The target is endoribonuclease YbeY from a Chlamydiia bacterium.

Target sequence: MQVIVENDQHDLPIGVGSVEPLVRLVLEMEACRRDEVGIHFVTVEAISALHQEYFDDPTPTDCISFPADSPAPYRPLGDVFVCPQIALDYAREHQTDPYEEVTLYVVHGLLHLLGYGDQTEEEQTVMRQKEAEAMELLKKKKSLLQS

Starting minibinder: QPMHVVLAQLIVKLGRARFEMQIEQAKDDEDAFRRLLALRDRAMEKAEEALQVEGGKVRLDQAAFDEFKAAMDEHRQVFLDHYAEQQRRAREQQ

Here is the predicted structure of the unmutated complex.
């Protein structure tokens, strides 16, 4: 599995070396068999433009996932776009760790790429269960995102 | 309607990273490697044409961007052909 990391923002320092271990643990937990995944950290302006384009909603959002749609033998899983500024805002409001929050956004985006939905109540329950499972594993392995 | 500049910029960035990874994985196949390098160079030239600065703003030339996407598709196909051949050879040796 290849993990591609792009950091296009400076609001929250992201040590790019902390991303790949996190992603590998989550994908291994789900027995992912794809060949590639992209993780992108972007500004509020950029993710709002994507949110407007794909969801007809110009408001900022914490993450957006773009699954791979190519029927290729070398199979990318897709790309996750994450907005760390939203994690900062949330953490300030709730007096929590912004690195834990931005980690949750990456986890949420990966679970979407893996086919977990959140539109129905049943889907939301499963999503929250998988998020909790992943976050517990990452904390145990000291693999949250860091500067 | 033309694509948003920010979205186009992200798509070009994703494509560049994919080109570099695919080229590296094909480096031991001289024919595929040379073709992938040429396709990446052509695609990046079209990306530059698509995202031009005009009066201090980045503007999207949709026609050039569509050519960039076509070059990306060709690059992916060359890589997939190489990948399929590698898998076939591996199975024949077992």
């Amino acid at each position: 599995m290849q993990v591609i990391v792009e950091n296009d923002q400076h609001d929250l320092p992201i040590g790019v070396g902390s991303v790949e271990p996190l992603v590998r643990l989550v994908l291994e937990m789900e027995a992912c068999r794809r060949d590639e995944v992209g993780i992108h950290f972007v500004t509020v302006e950029a993710i709002s433009a994507l949110h407007q384009e794909y969801f007809d909603d110009p408001t900022p959002t914490d993450c957006i996932s773009f699954p791979a749609d190519s029927p290729a033998p070398y199979r990318p899983l897709g790309d996750v776009f994450v907005c760390p500024q939203i994690a900062l805002d949330y953490a300030r409001e709730h007096q929590t760790d912004p690195y834990e929050e931005v980690t949750l956004y990456v986890v949420h985006g990966l679970l979407h790429l893996l086919g977990y939905g959140d539109q129905t109540e049943e889907e939301q329950t499963v999503m929250r269960q998988k998020e909790a499972e992943a976050m517990e594993l990452l904390k145990k392995k000291k693999s949250l995102l860091q500067s | 309607q033309p694509m948003h500049v920010v979205l186009a910029q992200l798509i070009v960035k994703l494509g560049r990273a994919r080109f570099e990874m695919q080229i590296e994985q094909a480096k031991d196949d001289e024919d595929a490697f040379r073709r992938l390098l040429a396709l990446r160079d052509r695609a990046m030239e079209k990306a530059e044409e698509a995202l031009q600065v005009e009066g201090g703003k980045v503007r999207l030339d949709q026609a050039a961007f569509d050519e960039f996407k076509a070059a990306m598709d060709e690059h992916r196909q060359v890589f997939l052909d190489h990948y399929a051949e590698q898998q076939r050879r591996a199975r024949e040796q077992q």

Every structure and every effect on binding described here is computed, with nothing measured in the lab.

The first mutant is M21R, in the binder's helix 1, where the methionine lies against the target's Q2, I4, E36 and Y74. Predicted affinity falls sharply, and the starting design remains the parent, the best design so far. The mutant cannot be placed reliably on the target, so there are no new contacts to read. Arginine might look like a natural partner for E36, but a long, charged side chain is probably hard to accommodate against I4.

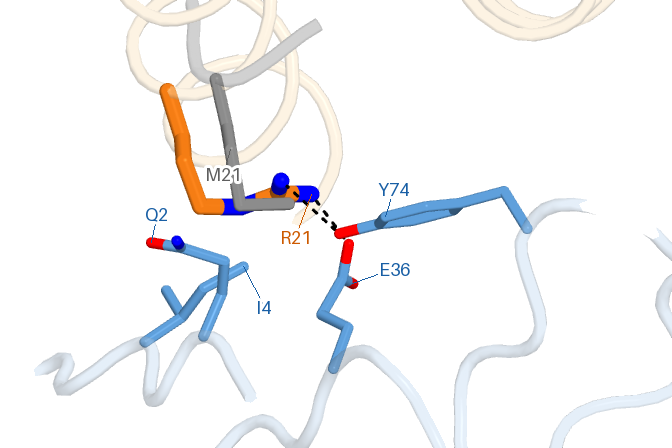
M21R near target Q2, I4, E36 and Y74, with the old side chain in gray, the new one in orange and target residues in blue. The close-ups each come from a single predicted structure, whose polar contacts are dashed; the text goes by what most predictions agree on, which may be fewer bonds.

F79M, in helix 3, replaces a phenylalanine that rests on the target's loop residue Y74. The swap is predicted to be strongly deleterious and is dropped. Again no dependable bound structure emerges. Methionine is hydrophobic but flexible, so it may be a poor substitute for a flat, rigid ring against tyrosine.

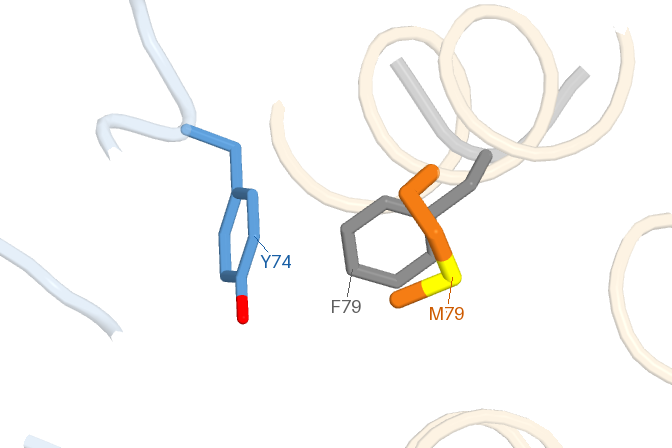
F79M beside target Y74.

F79L puts a branched aliphatic side chain at that same contact with target Y74. Predicted binding is reduced, though less severely than with methionine, and F79 stays. The mutant's placement is uncertain, but the two results together suggest that this position needs the size or shape of the ring as well as its hydrophobicity.

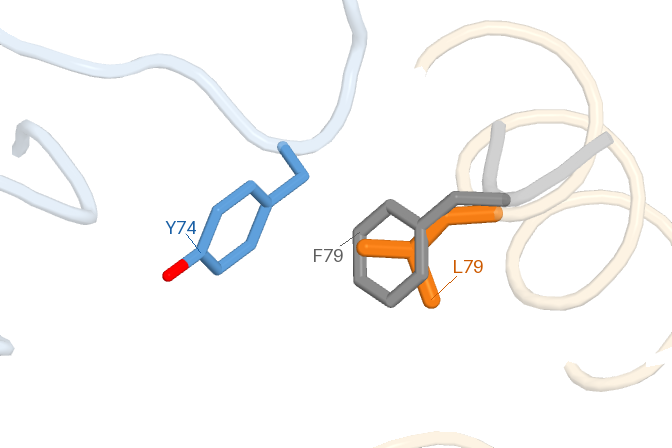
F79L beside target Y74, with the mutant laid onto the parent's pose.

R18M and L80S come as a pair. In helix 1, R18 forms a salt bridge with target E36, while L80 in helix 3 touches target A72 and P73. Predicted affinity decreases, and neither swap is kept. The complex is too uncertain to inspect. One swap removes a charge and the other removes nonpolar surface, so either or both could be responsible.

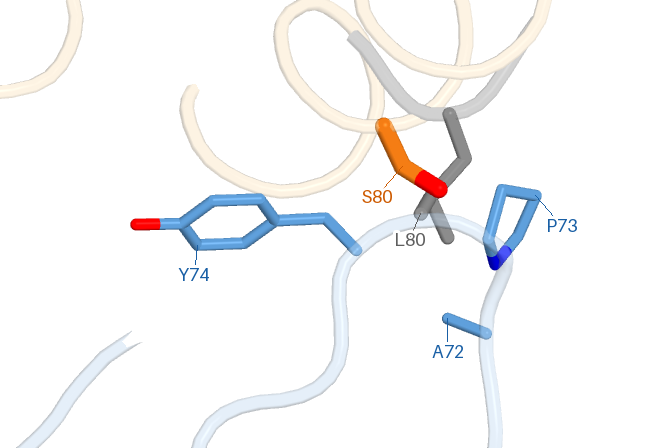
L80S with target A72, P73 and Y74.

L80F changes only the leucine that sits against target A72 and P73. Predicted affinity rises sharply, and this mutant becomes the parent. F80 now lies against target Y74, joining the binder's F79 and Y83, and a cluster of rings around that tyrosine is a plausible source of the gain. Helix 1 adjusts too. Binder V6, A17 and R18 pick up target E45, E6 and I4, respectively, while binder L7, K13 and L14 lose their packing with target Y54, E6 and D79.

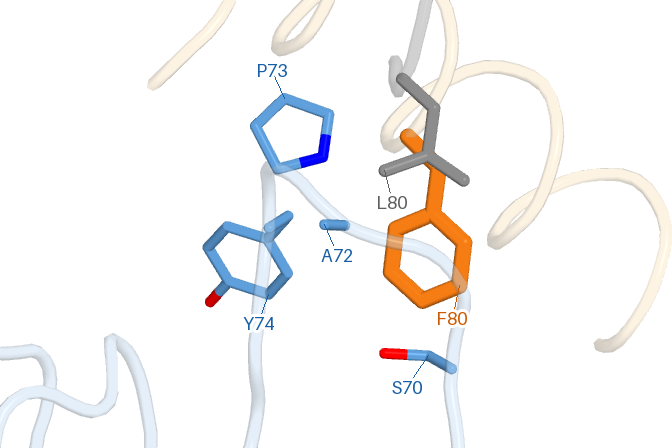
L80F with target S70, A72, P73 and Y74.

Q22T alters a helix 1 glutamine that only grazes target E36. This mutant is far inferior by the score and is discarded. T22 makes no consistent contact with the target, and the contacts that binder V6, A17 and R18 have just gained disappear. Threonine is short, branched at its beta carbon and less suited to helices, so it may disturb how helix 1 sits. A residue with little direct contact can still matter.

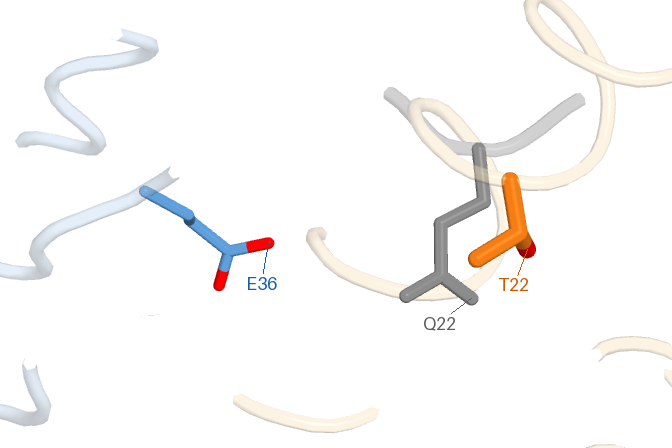
Q22T near target E36.

Q22R gives that same glutamine, at the edge of contact with target E36, a longer and positively charged replacement. Predicted binding is improved, so the parent now carries L80F and Q22R. R22 forms a salt bridge with E36, and binder F80 adds contacts with target A72 and P76. Arginine likely has the reach and charge to turn a marginal contact into a useful one.

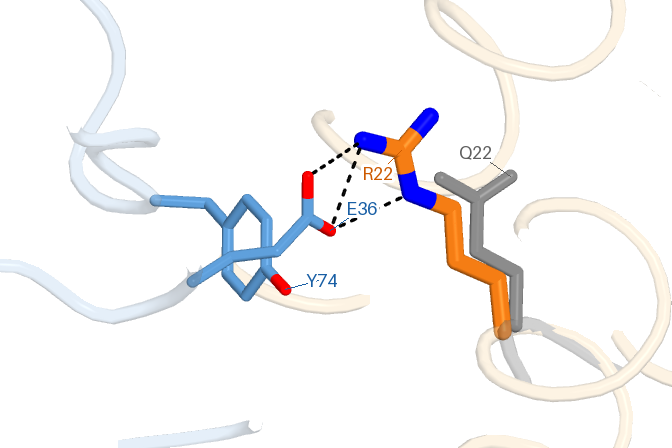
Q22R with target E36 and Y74.

L10F enlarges a helix 1 leucine that nestles against target L50 and F81. Predicted affinity decreases steeply, and the leucine is retained. F10 still touches both residues and also reaches target V42, but binder M3 loses its contact with target S48. The ring may be too bulky here, nudging the start of the helix out of place even as it gains a neighbor.

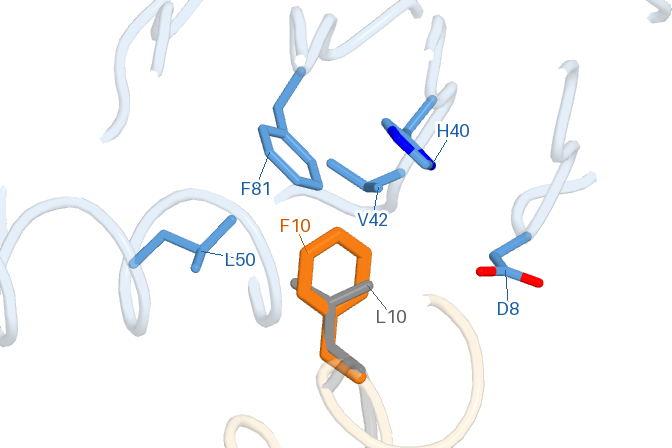
L10F among target D8, H40, V42, L50 and F81.

M21T shortens the methionine, which in this parent touches target Q2, I4 and E36. The swap is predicted to be neutral and is not carried forward. T21 keeps Q2 and I4 but lets go of E36, while binder Q25 gains a hydrogen bond to target Y74. Those changes may roughly cancel, and the full length of methionine appears dispensable.

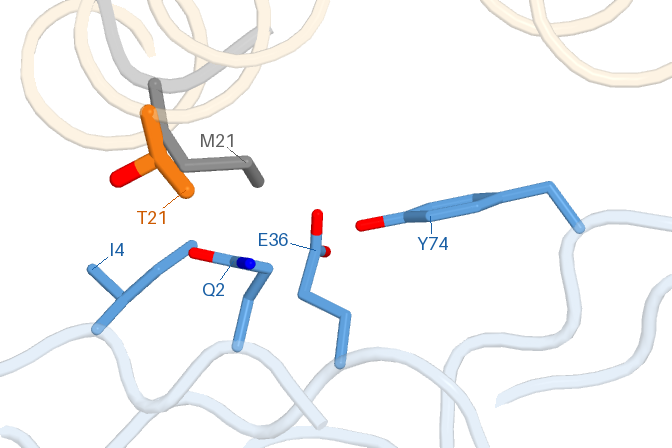
M21T with target Q2, I4, E36 and Y74.

K13R exchanges one positive residue for another in helix 1, where the lysine makes a salt bridge with target D8. Predicted binding is greatly reduced, so K13 stays. R13 finds no lasting partner, the binder shifts on the target, and binder F80 loses target A72. The bridge seems to depend on geometry as well as charge, and arginine's broad guanidinium group may not fit where lysine's small amine does.

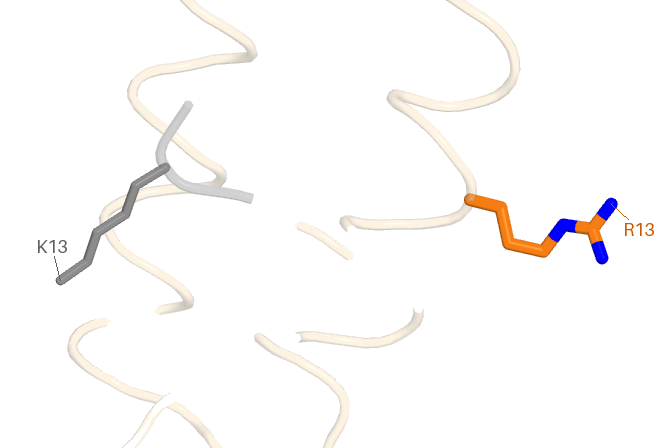
K13R with the parent laid onto the mutant's pose, and no target residue near enough to draw.

The next mutant combines L10V and Q25K, both in helix 1. L10 contacts target L50 and F81, and Q25 leans on target Q2. Predicted binding is essentially unchanged, and the parent stands. V10 holds both contacts and adds target A46, K25 still meets Q2, and binder R18 gains packing against target E36. A smaller aliphatic residue looks tolerable at position 10, although the two swaps could be offsetting each other.

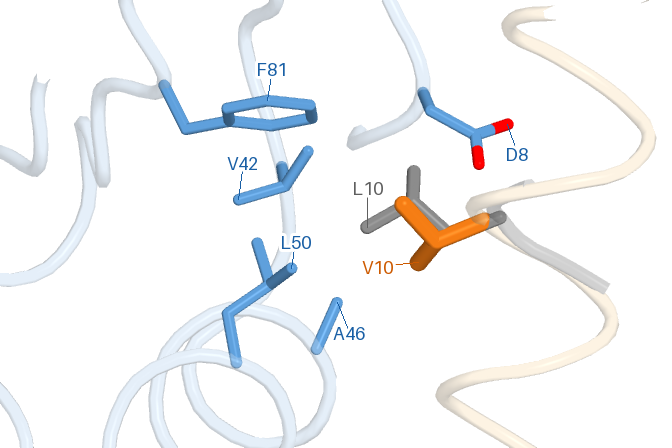
L10V among target D8, V42, A46, L50 and F81.

M21H puts an imidazole ring where the methionine meets target Q2, I4 and E36. By the score it is about level with the parent, which is kept. H21 touches only I4, and binder R18 loses its own contact with that residue, but the hydrogen bond from binder Q25 to target Y74 appears again. As with threonine, that bond may make up for the lost packing.

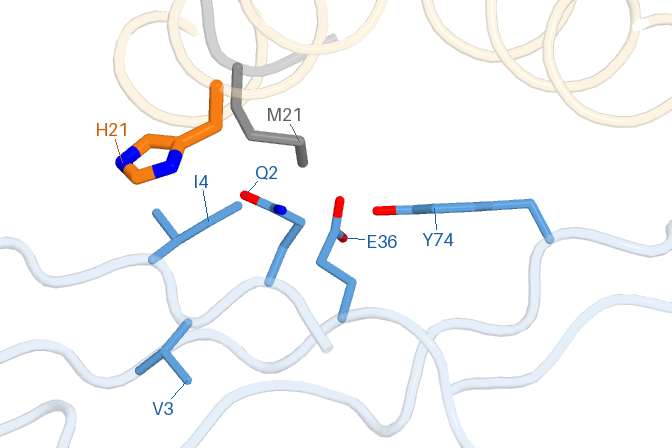
M21H with target Q2, V3, I4, E36 and Y74.

L14V and M21N are made together in helix 1. L14 sits against target H40 and F81, and M21 against target Q2, I4 and E36. Predicted affinity increases, and both swaps join the parent. V14 keeps the leucine's partners. N21 stays against I4 and forms a hydrogen bond with Q2, and binder Q25 once more bonds to target Y74. A compact amide may suit this partly polar patch of strand, but neither swap is tested alone, so the credit belongs to the pair.

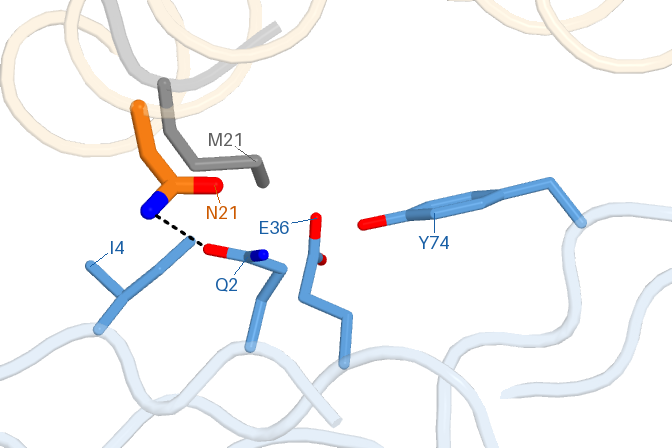
M21N with target Q2, I4, E36 and Y74.

In helix 3, F79E is paired with Y83F. F79 rests on target Y74, while Y83 touches target P73 and Y74 and forms a hydrogen bond with target D35. The combination is predicted to be highly deleterious and is set aside. E79 still contacts Y74, and F83 touches D35, P73 and Y74 but lacks the hydrogen bond. Binder F80 trades target A72 and P76 for P73, which binder A84 loses. Putting a charge in the aromatic cluster and removing the tyrosine hydroxyl are both plausible costs, and they cannot be separated here.

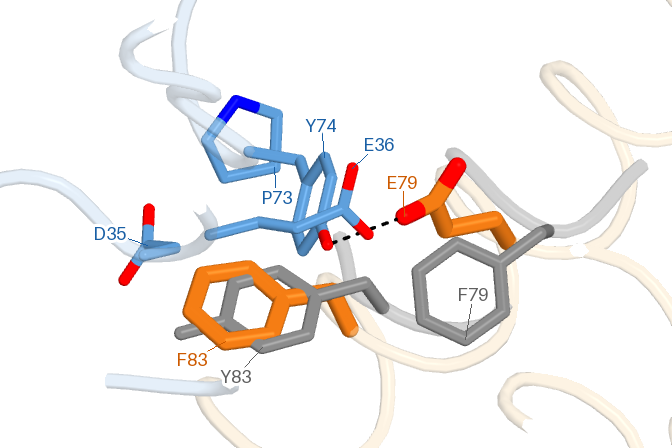
Y83F and F79E with target D35, E36, P73 and Y74.

L10G with F80L changes both contacting helices. L10 lies against target L50 and F81, and F80 against target A72, Y74 and P76. Predicted affinity falls a long way, leaving the parent in place. No trustworthy binding arrangement is found. Glycine removes a hydrophobic side chain and tends to loosen a helix, while F80L reverses an earlier gain, so both may contribute.

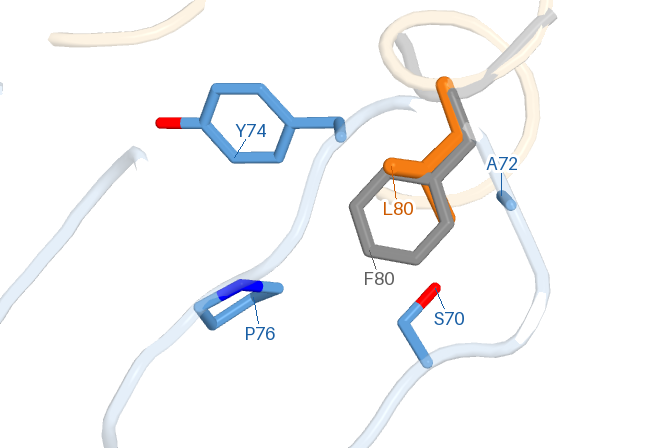
F80L with target S70, A72, Y74 and P76, the mutant laid onto the parent's pose.

L7Y replaces a helix 1 leucine that touches target L50 and E53. This swap is predicted to be neutral, and L7 is kept. Y7 preserves both contacts and adds packing and a hydrogen bond with target Y54, while binder R18 gains packing against target E36. The contacts alone do not explain why these additions bring no benefit.

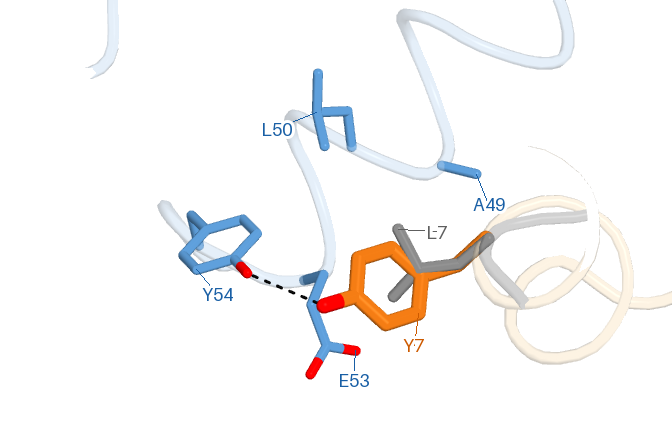
L7Y with target A49, L50, E53 and Y54.

The best design overall carries L14V, M21N, Q22R and L80F. It is far superior to the starting design by the score, and its interface is modelled with confidence.

Final sequence: QPMHVVLAQLIVKVGRARFENRIEQAKDDEDAFRRLLALRDRAMEKAEEALQVEGGKVRLDQAAFDEFKAAMDEHRQVFFDHYAEQQRRAREQQ

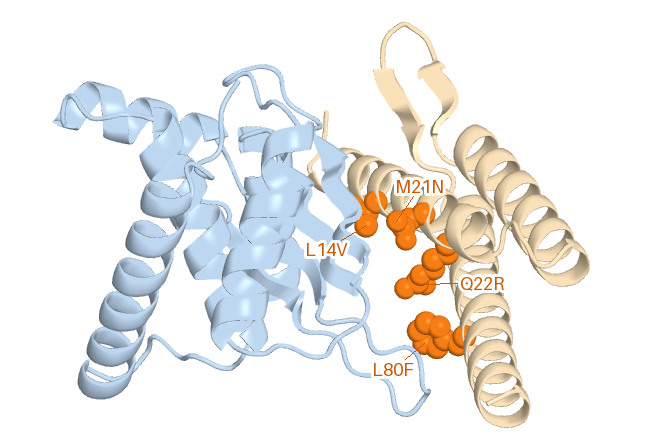
The whole final complex, with the target in pale blue, the binder in pale orange and the side chains that differ from the start as orange spheres.

For this target, the predictions favor a binder that lays helix 1 across the target's helix and strands and brings aromatic residues from helix 3 to the loop around target Y74. On the binder, that means phenylalanine at 79 and 80, where leucine is inferior in both cases, as is methionine at 79. Y83, with its hydrogen bond to target D35, is worth keeping, although it is never changed alone.

Early in helix 1, binder M3, V6, L7, L10 and V14 provide nonpolar packing against the target helix around A49 and L50 and the strand residues H40 and F81. The predictions favor a moderately sized aliphatic residue at 10, disfavor phenylalanine there and show no advantage for tyrosine at 7. Positive residues meet the target's acids: lysine at 13 for D8, arginine at 18 for E36 and D79, and arginine at 22 for E36. Binder position 21 accepts several uncharged side chains, and the best design has asparagine bonded to target Q2, with binder Q25 bonded to target Y74. Adding or exchanging positive residues near an acid is no general recipe, since the predictions argue strongly against arginine at 13 or 21, as they do against threonine at 22.